The target was a heavy-metal-associated domain-containing protein from Acidocella sp., with this sequence: MTGIQKAEGQWHEFAVPEMHCGGCVRAIEAAVKAVEPDALVVAELEARRVKVKGTLAAGVYQEAIEGAGFDARLV

The starting binder was a nanobody (VHH), with this sequence: EVQLVESGGGLVQAGESLRLSCAASGSIISRGYLGWYRQPPGKQREGVAAIDRYGRTRYAESVKGRFAISKANAKNTVYLQMNSLRPEDTAVYYCKVARGGIDYWGQGTQVTVSS

This is the structural model for those sequences.
């Protein structure tokens, strides 16, 4: 169980320039939820930004987005 | 249509080396997230190594220091150098390319390591 940490989750924001459609959003959301099902994911398609609120290190979410085939940079 | 074909598998003795190749029929290697996975007999498929478009690599703990992933963008090919092979490395090895939310998988190549 990877849900219990010492504090409530934190927001992390990623620039995802290759995210250009709803299918991309769904793939990214699925990838993040696969590492932390309770994470909140907000995709801002016009801005090419993904915000994640979760309890893991930002690098974990970045790796998840990259593993779905999108370049991602922590903002 | 992207197709991935693994090669280089075979039967080897413990301690020997093998190099796997994964050739893509499309020009997807340069900008994809590339990985090698393996499925040992009777077990679930597991990740082995990955390389991103910037050349950054990641490895499963069980293979660190023994396996090396690399790629040749001009040849549209990703490689897995497997050194110091052990019987527990016996598995079908698959390459995977992730691009734009789509996963492409090869058909797999058998690696058998005898003691």
């Amino acid at each position: 169980m990877t849900g219990i940490q010492k504090a409530e989750g934190q927001w992390h924001e990623f620039a995802v320039p290759e995210m250009h459609c709803g299918g991309c959003v769904r793939a990214i959301e699925a990838a993040v939820k696969a590492v932390e099902p309770d994470a909140l994911v907000v995709a801002e398609l016009e801005a090419r930004r993904v915000k994640v609120k979760g309890t893991l290190a930002a690098g974990v979410y970045q790796e998840a987005i990259e593993g779905a085939g999108f370049d991602a940079r922590l903002v | 249509e992207v197709q991935l074909v693994e090669s280089g598998g075979g039967l080897v003795q413990a301690g020997e080396s093998l190099r796997l190749s994964c050739a893509a029929s499309g020009s997807i290697i340069s900008r994809g997230y590339l990985g090698w996975y393996r499925q040992p007999p009777g077990k679930q498929r597991e990740g082995v190594a990955a390389i991103d478009r910037y050349g950054r690599t990641r490895y499963a703990e069980s293979v660190k220091g023994r396996f090396a992933i690399s790629k040749a963008n001009a040849k549209n090919t990703v490689y897995l150098q497997m050194n110091s092979l052990r019987p527990e490395d016996t598995a079908v090895y698959y390459c995977k390319v992730a691009r734009g939310g789509i996963d492409y998988w090869g058909q797999g190549t058998q690696v058998t390591v005898s003691s």

The site on the target comprised A27, E63, E66, G67 and A68 in helices, and E18, H20, G69, F70 and D71 in loops. It thus combined four acidic side chains with a stretch of very small residues, G67 to G69, followed by an aromatic ring.

All structures and effects described here came from computational prediction and assessment of the interface, and none was measured. Residues are numbered sequentially along each chain, without an antibody numbering scheme. Each variant was made from the best design so far, called the template. The first template was the starting nanobody, which could not be placed on the target with confidence.

## Variant 1: R53N/I102V

Here R53N/I102V, in the binder's CDR2 and CDR3 loops, was examined. Predicted binding to the target was diminished by it. The first mutation removed a positive charge, and the second shortened a hydrophobic side chain. Losing a charge could be costly against an acidic site, but neither design had a reliable pose and the two effects could not be separated. The template stayed as it was.

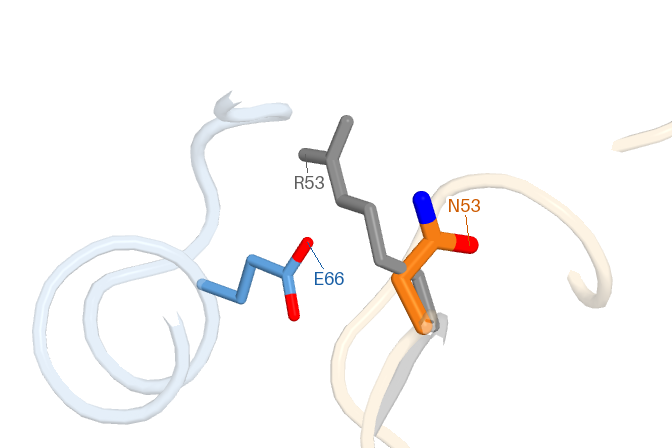
R53N near target E66, with the old binder laid onto the new pose and the old side chain in gray, the new one in orange and target residues in blue. Each close-up shows one of several predicted models, with close polar atoms joined by dashes; only those that persist from model to model count as bonds in the text.

## Variant 2: G100D

The G100D variant lost predicted affinity and was set aside. Aspartate added a negative charge to CDR3 and took away some of the backbone freedom of glycine. Repulsion from the target's acidic residues was a plausible cause, although the binder's placement was uncertain both before and after.

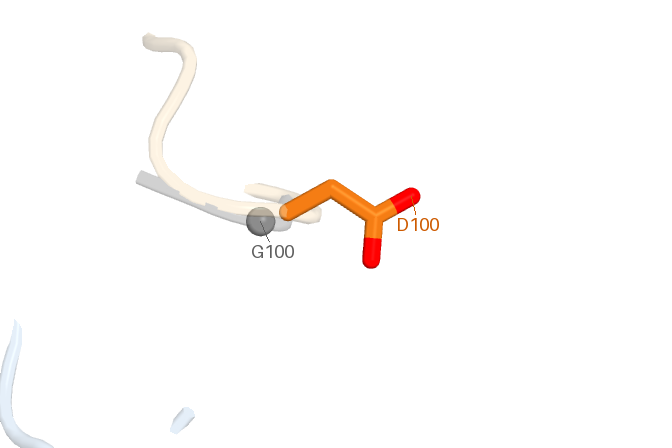
G100D, with the old binder laid onto the new pose and no target residue close enough to be drawn.

## Variant 3: A98L

Introduced into CDR3, A98L compromised the predicted affinity, so alanine was retained. Leucine is also nonpolar but needs considerably more room. The position may have had little to spare, though neither model was dependable enough to show a clash.

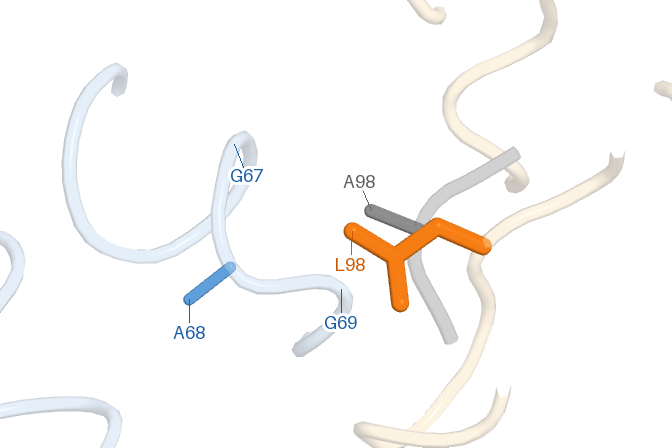
A98L beside target G67, A68 and G69.

## Variant 4: Y33T

Here Y33T, in CDR1, was examined. Modelled binding was weakened by it, and tyrosine stayed. Threonine kept a hydroxyl group but offered a short, branched side chain in place of a broad ring. This suggested that the ring was useful, although there were no trustworthy contacts to compare.

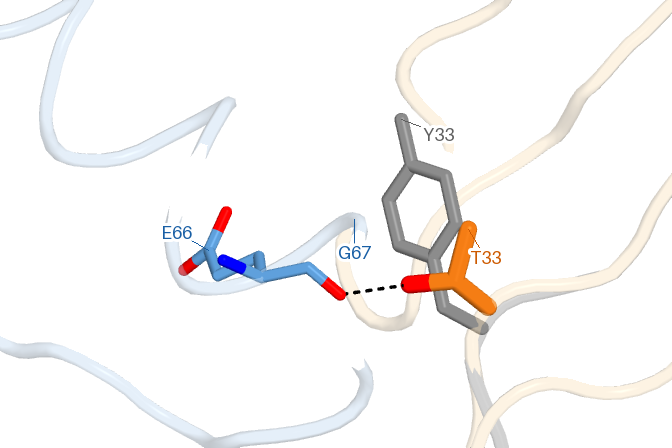
Y33T beside target E66 and G67.

## Variant 5: R99E

The R99E variant lost affinity in the prediction and was dropped. The mutation turned a positive CDR3 side chain into a negative one, which would be expected to suit an acidic surface poorly. That reading rested on chemistry alone, since neither design settled convincingly on the target.

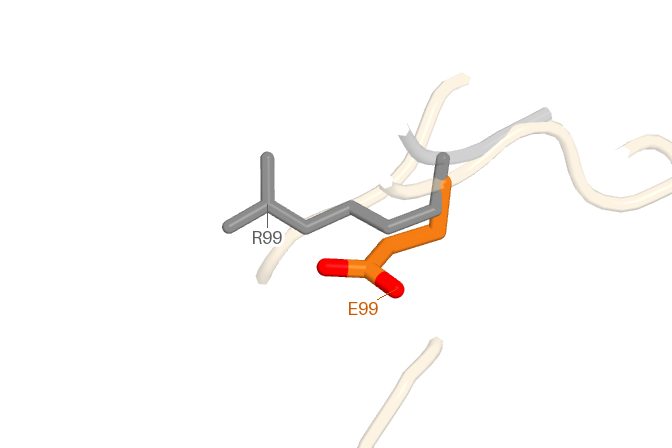
R99E, with the old binder superimposed on the new pose and no target residue near enough to show.

## Variant 6: R58P

Introduced into CDR2, R58P gave a lower computed affinity and was not kept. Proline removed the charge, restricted the backbone and eliminated a backbone hydrogen-bond donor. With both poses uncertain, any of these changes could have been responsible.

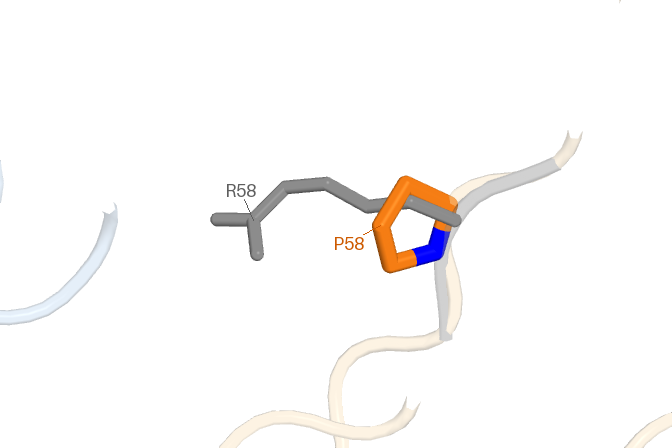
R58P, with the old binder laid onto the new pose and no target residue within drawing distance.

## Variant 7: R58A

Here R58A was examined. Predicted binding was reduced by it, leaving the template unchanged. Alanine removed the long, charged CDR2 side chain without imposing the constraints of proline. The pose remained unresolved, but the two results together hinted that position 58 needed charge or reach.

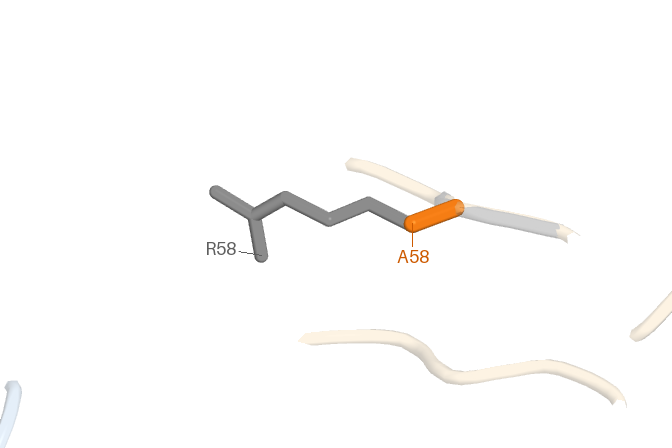
R58A, with the old binder overlaid on the new pose and no target residue close enough to appear.

## Variant 8: R58S/G100Y

The R58S/G100Y variant lost modelled affinity, and neither mutation was carried forward. Serine left CDR2 position 58 short and neutral, while tyrosine added a bulky ring to CDR3. No reliable interface emerged. The loss agreed with the earlier neutral replacements at 58, so it said little about tyrosine at 100 by itself.

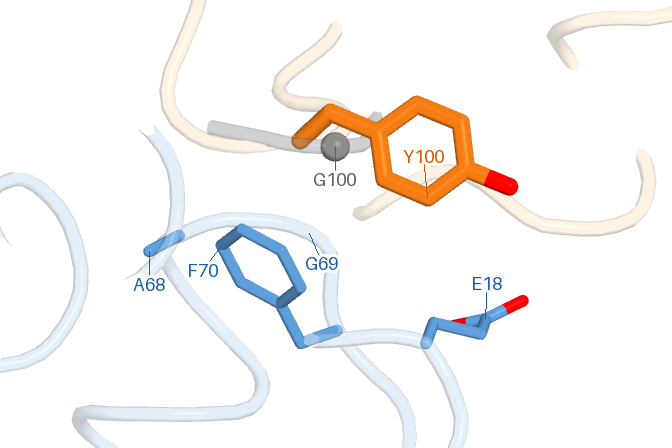
G100Y beside target E18, A68, G69 and F70.

## Variant 9: R99Y

Introduced into CDR3, R99Y lowered the predicted affinity, and arginine was retained. Again, the placement was too uncertain for contacts to be read. Unlike glutamate, tyrosine brought no negative charge, so the loss of arginine itself was the simplest explanation covering both mutations.

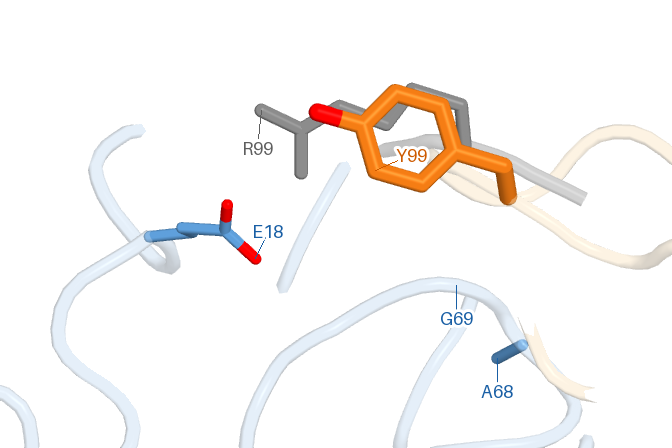
R99Y beside target E18, A68 and G69.

## Variant 10: R58K

Here R58K was examined. Predicted binding to the target was enhanced by it, and this variant became the template. The previously ill-defined complex now had a confident arrangement, in which K58 of CDR2 formed a salt bridge with E63 on a target helix.

Lysine preserved the positive charge that proline, alanine and serine had removed. Charge could not be the whole explanation, however, because arginine carried it too. The shorter reach and compact amino group of lysine may have fitted this spot better than the broad guanidinium group of arginine.

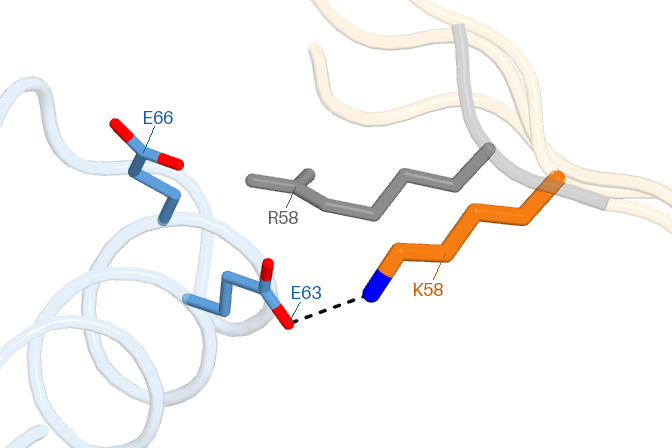
R58K beside target E63 and E66.

## Variant 11: A98V

The A98V variant suffered a large loss of predicted affinity and was discarded. In the template, which now carried K58, the methyl side chain of binder A98 rested against target A68. With valine, the binder could no longer be placed reliably. Two alanines allow their backbones to approach closely, and a branched side chain probably obstructed that approach, as leucine may have done earlier.

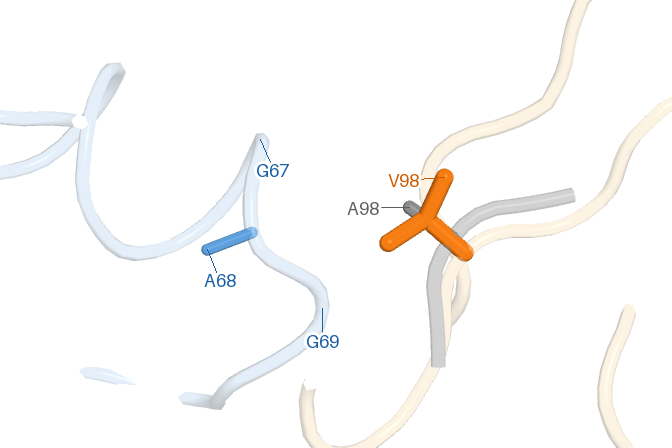
A98V beside target G67, A68 and G69.

## Variant 12: A98S

Introduced into the binder, A98S severely compromised the computed affinity, so A98 stayed. The well-defined pose, with its contact to target A68, was lost. Serine is only a little larger than alanine, but its hydroxyl is costly to bury without a hydrogen-bond partner. Taken with leucine and valine, it suggested that position 98 had to be both small and nonpolar.

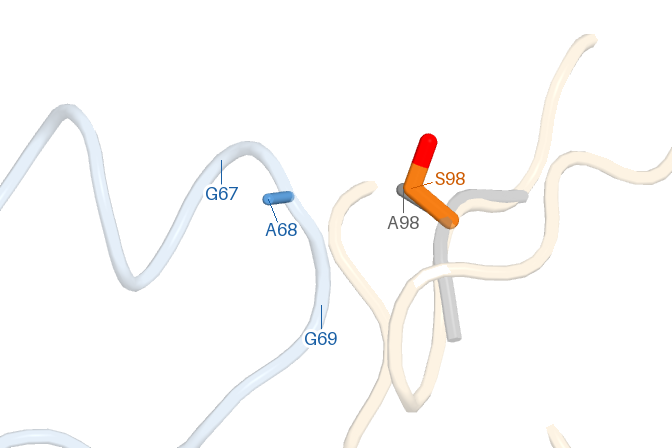
A98S beside target G67, A68 and G69.

## Variant 13: Y33H

Here Y33H was examined. Modelled binding was greatly diminished by it, and the template was kept. Binder Y33 had lain against target E66 and G67, whereas the histidine variant had no dependable placement. Because glycine lacks a side chain, G67 offered a shallow patch of helix for a ring to cover. The smaller, more polar histidine ring may have covered it less well.

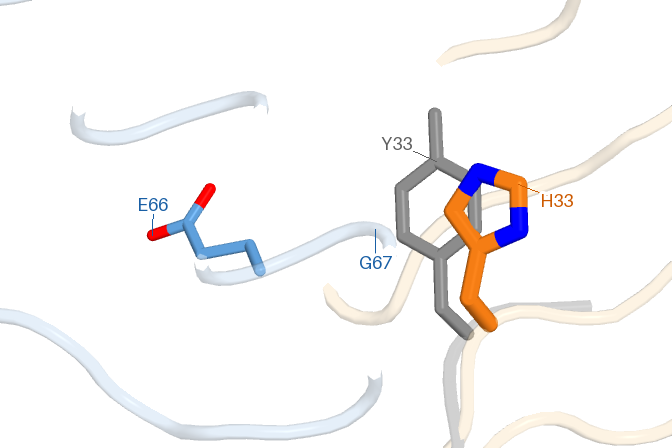
Y33H beside target E66 and G67.

## Variant 14: Y33N

The Y33N variant lost a great deal of predicted affinity and was not retained. The packing of tyrosine against target E66 and G67 gave way to an uncertain pose. Asparagine, like threonine, could offer hydrogen bonds but little nonpolar surface, which supported the idea that this CDR1 position worked through broad contact.

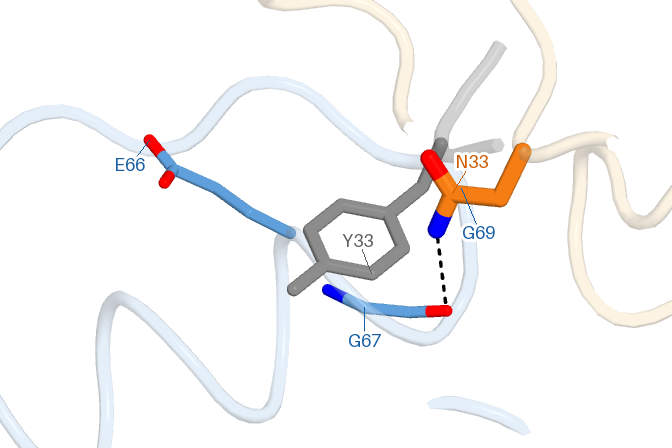
Y33N beside target E66, G67 and G69.

## Variant 15: G100T

Introduced into CDR3, G100T improved the predicted affinity, and it joined R58K in the template. Binder G100 had made a backbone-to-backbone hydrogen bond with target G69. Threonine preserved that bond and added packing against target F70.

The gain probably came from placing a side chain against an aromatic ring that glycine had left unused. Charged aspartate would have suited that surface less well, although it had been tried before K58 was present, so the comparison was indirect.

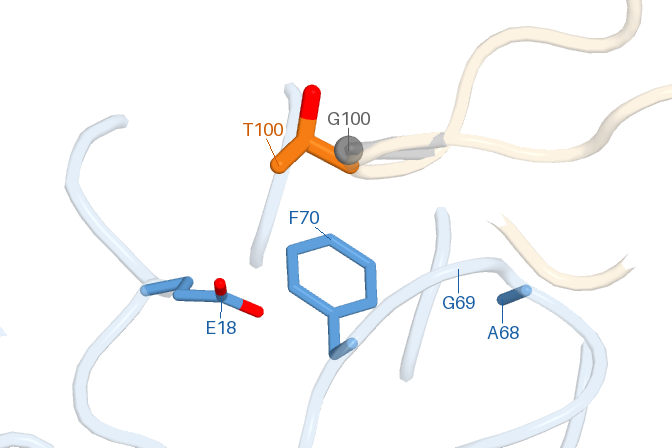
G100T beside target E18, A68, G69 and F70.

## Variant 16: Y33R

Here Y33R was examined. Predicted binding fell sharply, and the mutation was rejected. A positive charge might have seemed attractive, since binder Y33 touched the acidic E66 as well as G67 on the target. Yet the arginine variant had no well-supported pose. A flexible, charged chain apparently could not replace the packing of the ring, even with an opposite charge nearby.

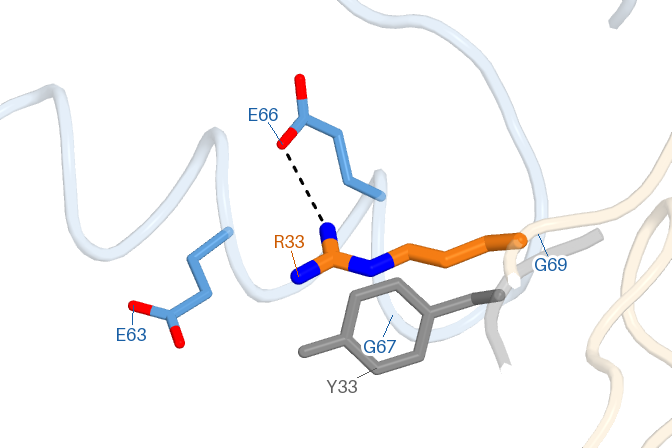
Y33R beside target E63, E66, G67 and G69.

## Variant 17: Y33F/R99P

The Y33F/R99P variant lost much of its modelled affinity, and neither mutation was kept. In the template, Y33 covered target E66 and G67, while R99 formed a salt bridge with target E18 and a hydrogen bond to the backbone of target G69. The variant could not be positioned with confidence.

Phenylalanine removed only a hydroxyl, whereas proline removed the charged side chain and constrained CDR3. R99P was therefore the likelier cause on chemical grounds, but neither mutation was tested alone, and the value of the tyrosine hydroxyl remained unknown.

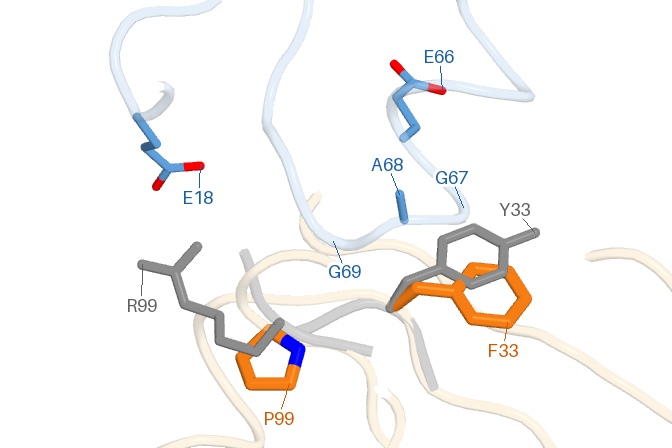
Y33F/R99P, with the variant laid onto the earlier design's pose, beside target E18, E66, G67, A68 and G69.

## Variant 18: Y33H with T100 present

Introduced into the template that now carried T100, Y33H gave a much lower predicted affinity, and tyrosine was again retained. This time the pose held, and histidine lay against target E66 and G67 just as tyrosine had. The contact partners therefore did not explain the loss. Histidine may have touched the same residues less favorably, owing to its smaller size and greater polarity.

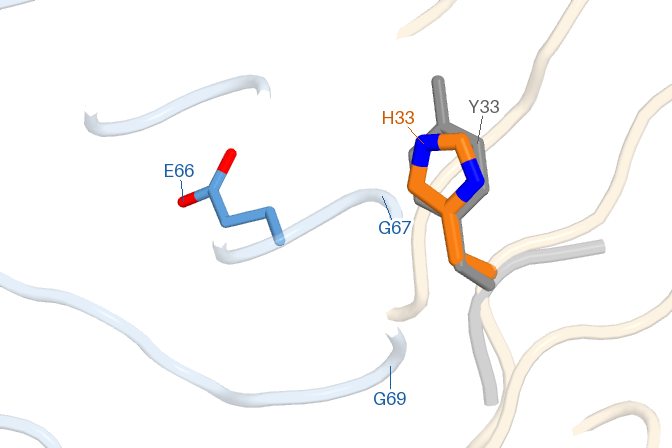
Y33H beside target E66, G67 and G69.

## Variant 19: S30A/T100L

Here S30A/T100L was examined. Predicted binding was greatly enhanced by it, and both mutations entered the template. Position 30 in CDR1 made no persistent contact with the target as either serine or alanine. In CDR3, L100 kept the backbone hydrogen bond to target G69 and the contact with F70, and it also packed against target E18.

The longer, nonpolar leucine plausibly spanned the F70 ring and the hydrocarbon part of the E18 side chain. The contacts thus pointed toward T100L, but the mutations were never separated, and an indirect contribution from S30A remained possible.

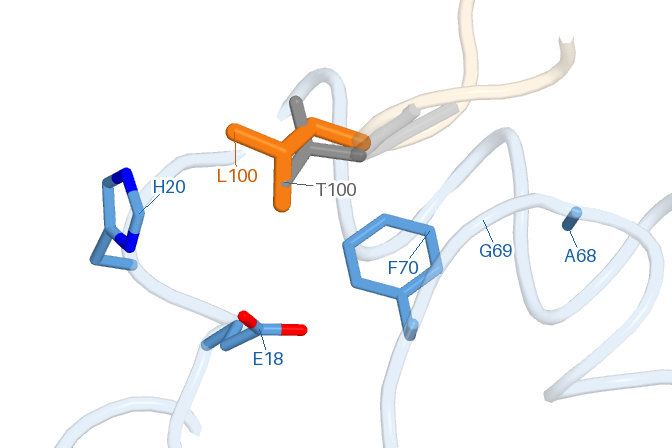
T100L beside target E18, H20, A68, G69 and F70.

## The final design

The best design overall carried S30A/R58K/G100L relative to the start. It had a confidently modelled interface and was predicted to bind far better than the starting nanobody.

Its sequence was: EVQLVESGGGLVQAGESLRLSCAASGSIIARGYLGWYRQPPGKQREGVAAIDRYGRTKYAESVKGRFAISKANAKNTVYLQMNSLRPEDTAVYYCKVARLGIDYWGQGTQVTVSS

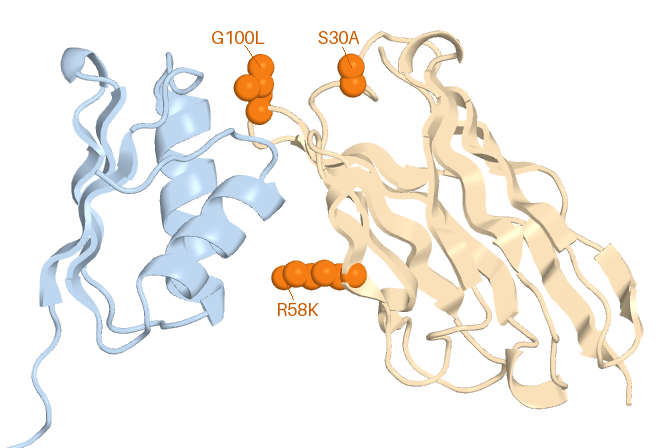
The whole final complex, with the target in pale blue, the binder in pale orange and the side chains that differ from the start as orange spheres.

## What this target wanted from a binder

The predictions favored a CDR3 fitted closely to the target's A68 to F70 stretch. Binder A98 packed against A68, and the backbones of binder L100 and G101 formed hydrogen bonds with those of target G69 and A68, respectively. Position 98 did best with a very small, nonpolar side chain. Position 100 benefited from an uncharged side chain that reached target F70, with leucine, tested alongside S30A, giving the best result. In CDR1, tyrosine at 33 covered target E66 and G67 and outperformed every single replacement tried.

The predictions also favored positive side chains matched to the target's glutamates. Binder K58 paired with E63, R56 with E66, and both R53 and R99 with E18. The kind of positive residue mattered, since lysine was preferred to arginine at 58. Binder R53 and Y54 also packed against target D71, to which Y54 made a hydrogen bond. Y54, R56 and G101 were never mutated, so their importance was inferred from contacts alone.

The changes to avoid, according to these predictions, were added bulk or polarity at 98, smaller polar or charged residues at 33, loss of the positive charge at 58 or 99, and acidic residues at 99 or 100.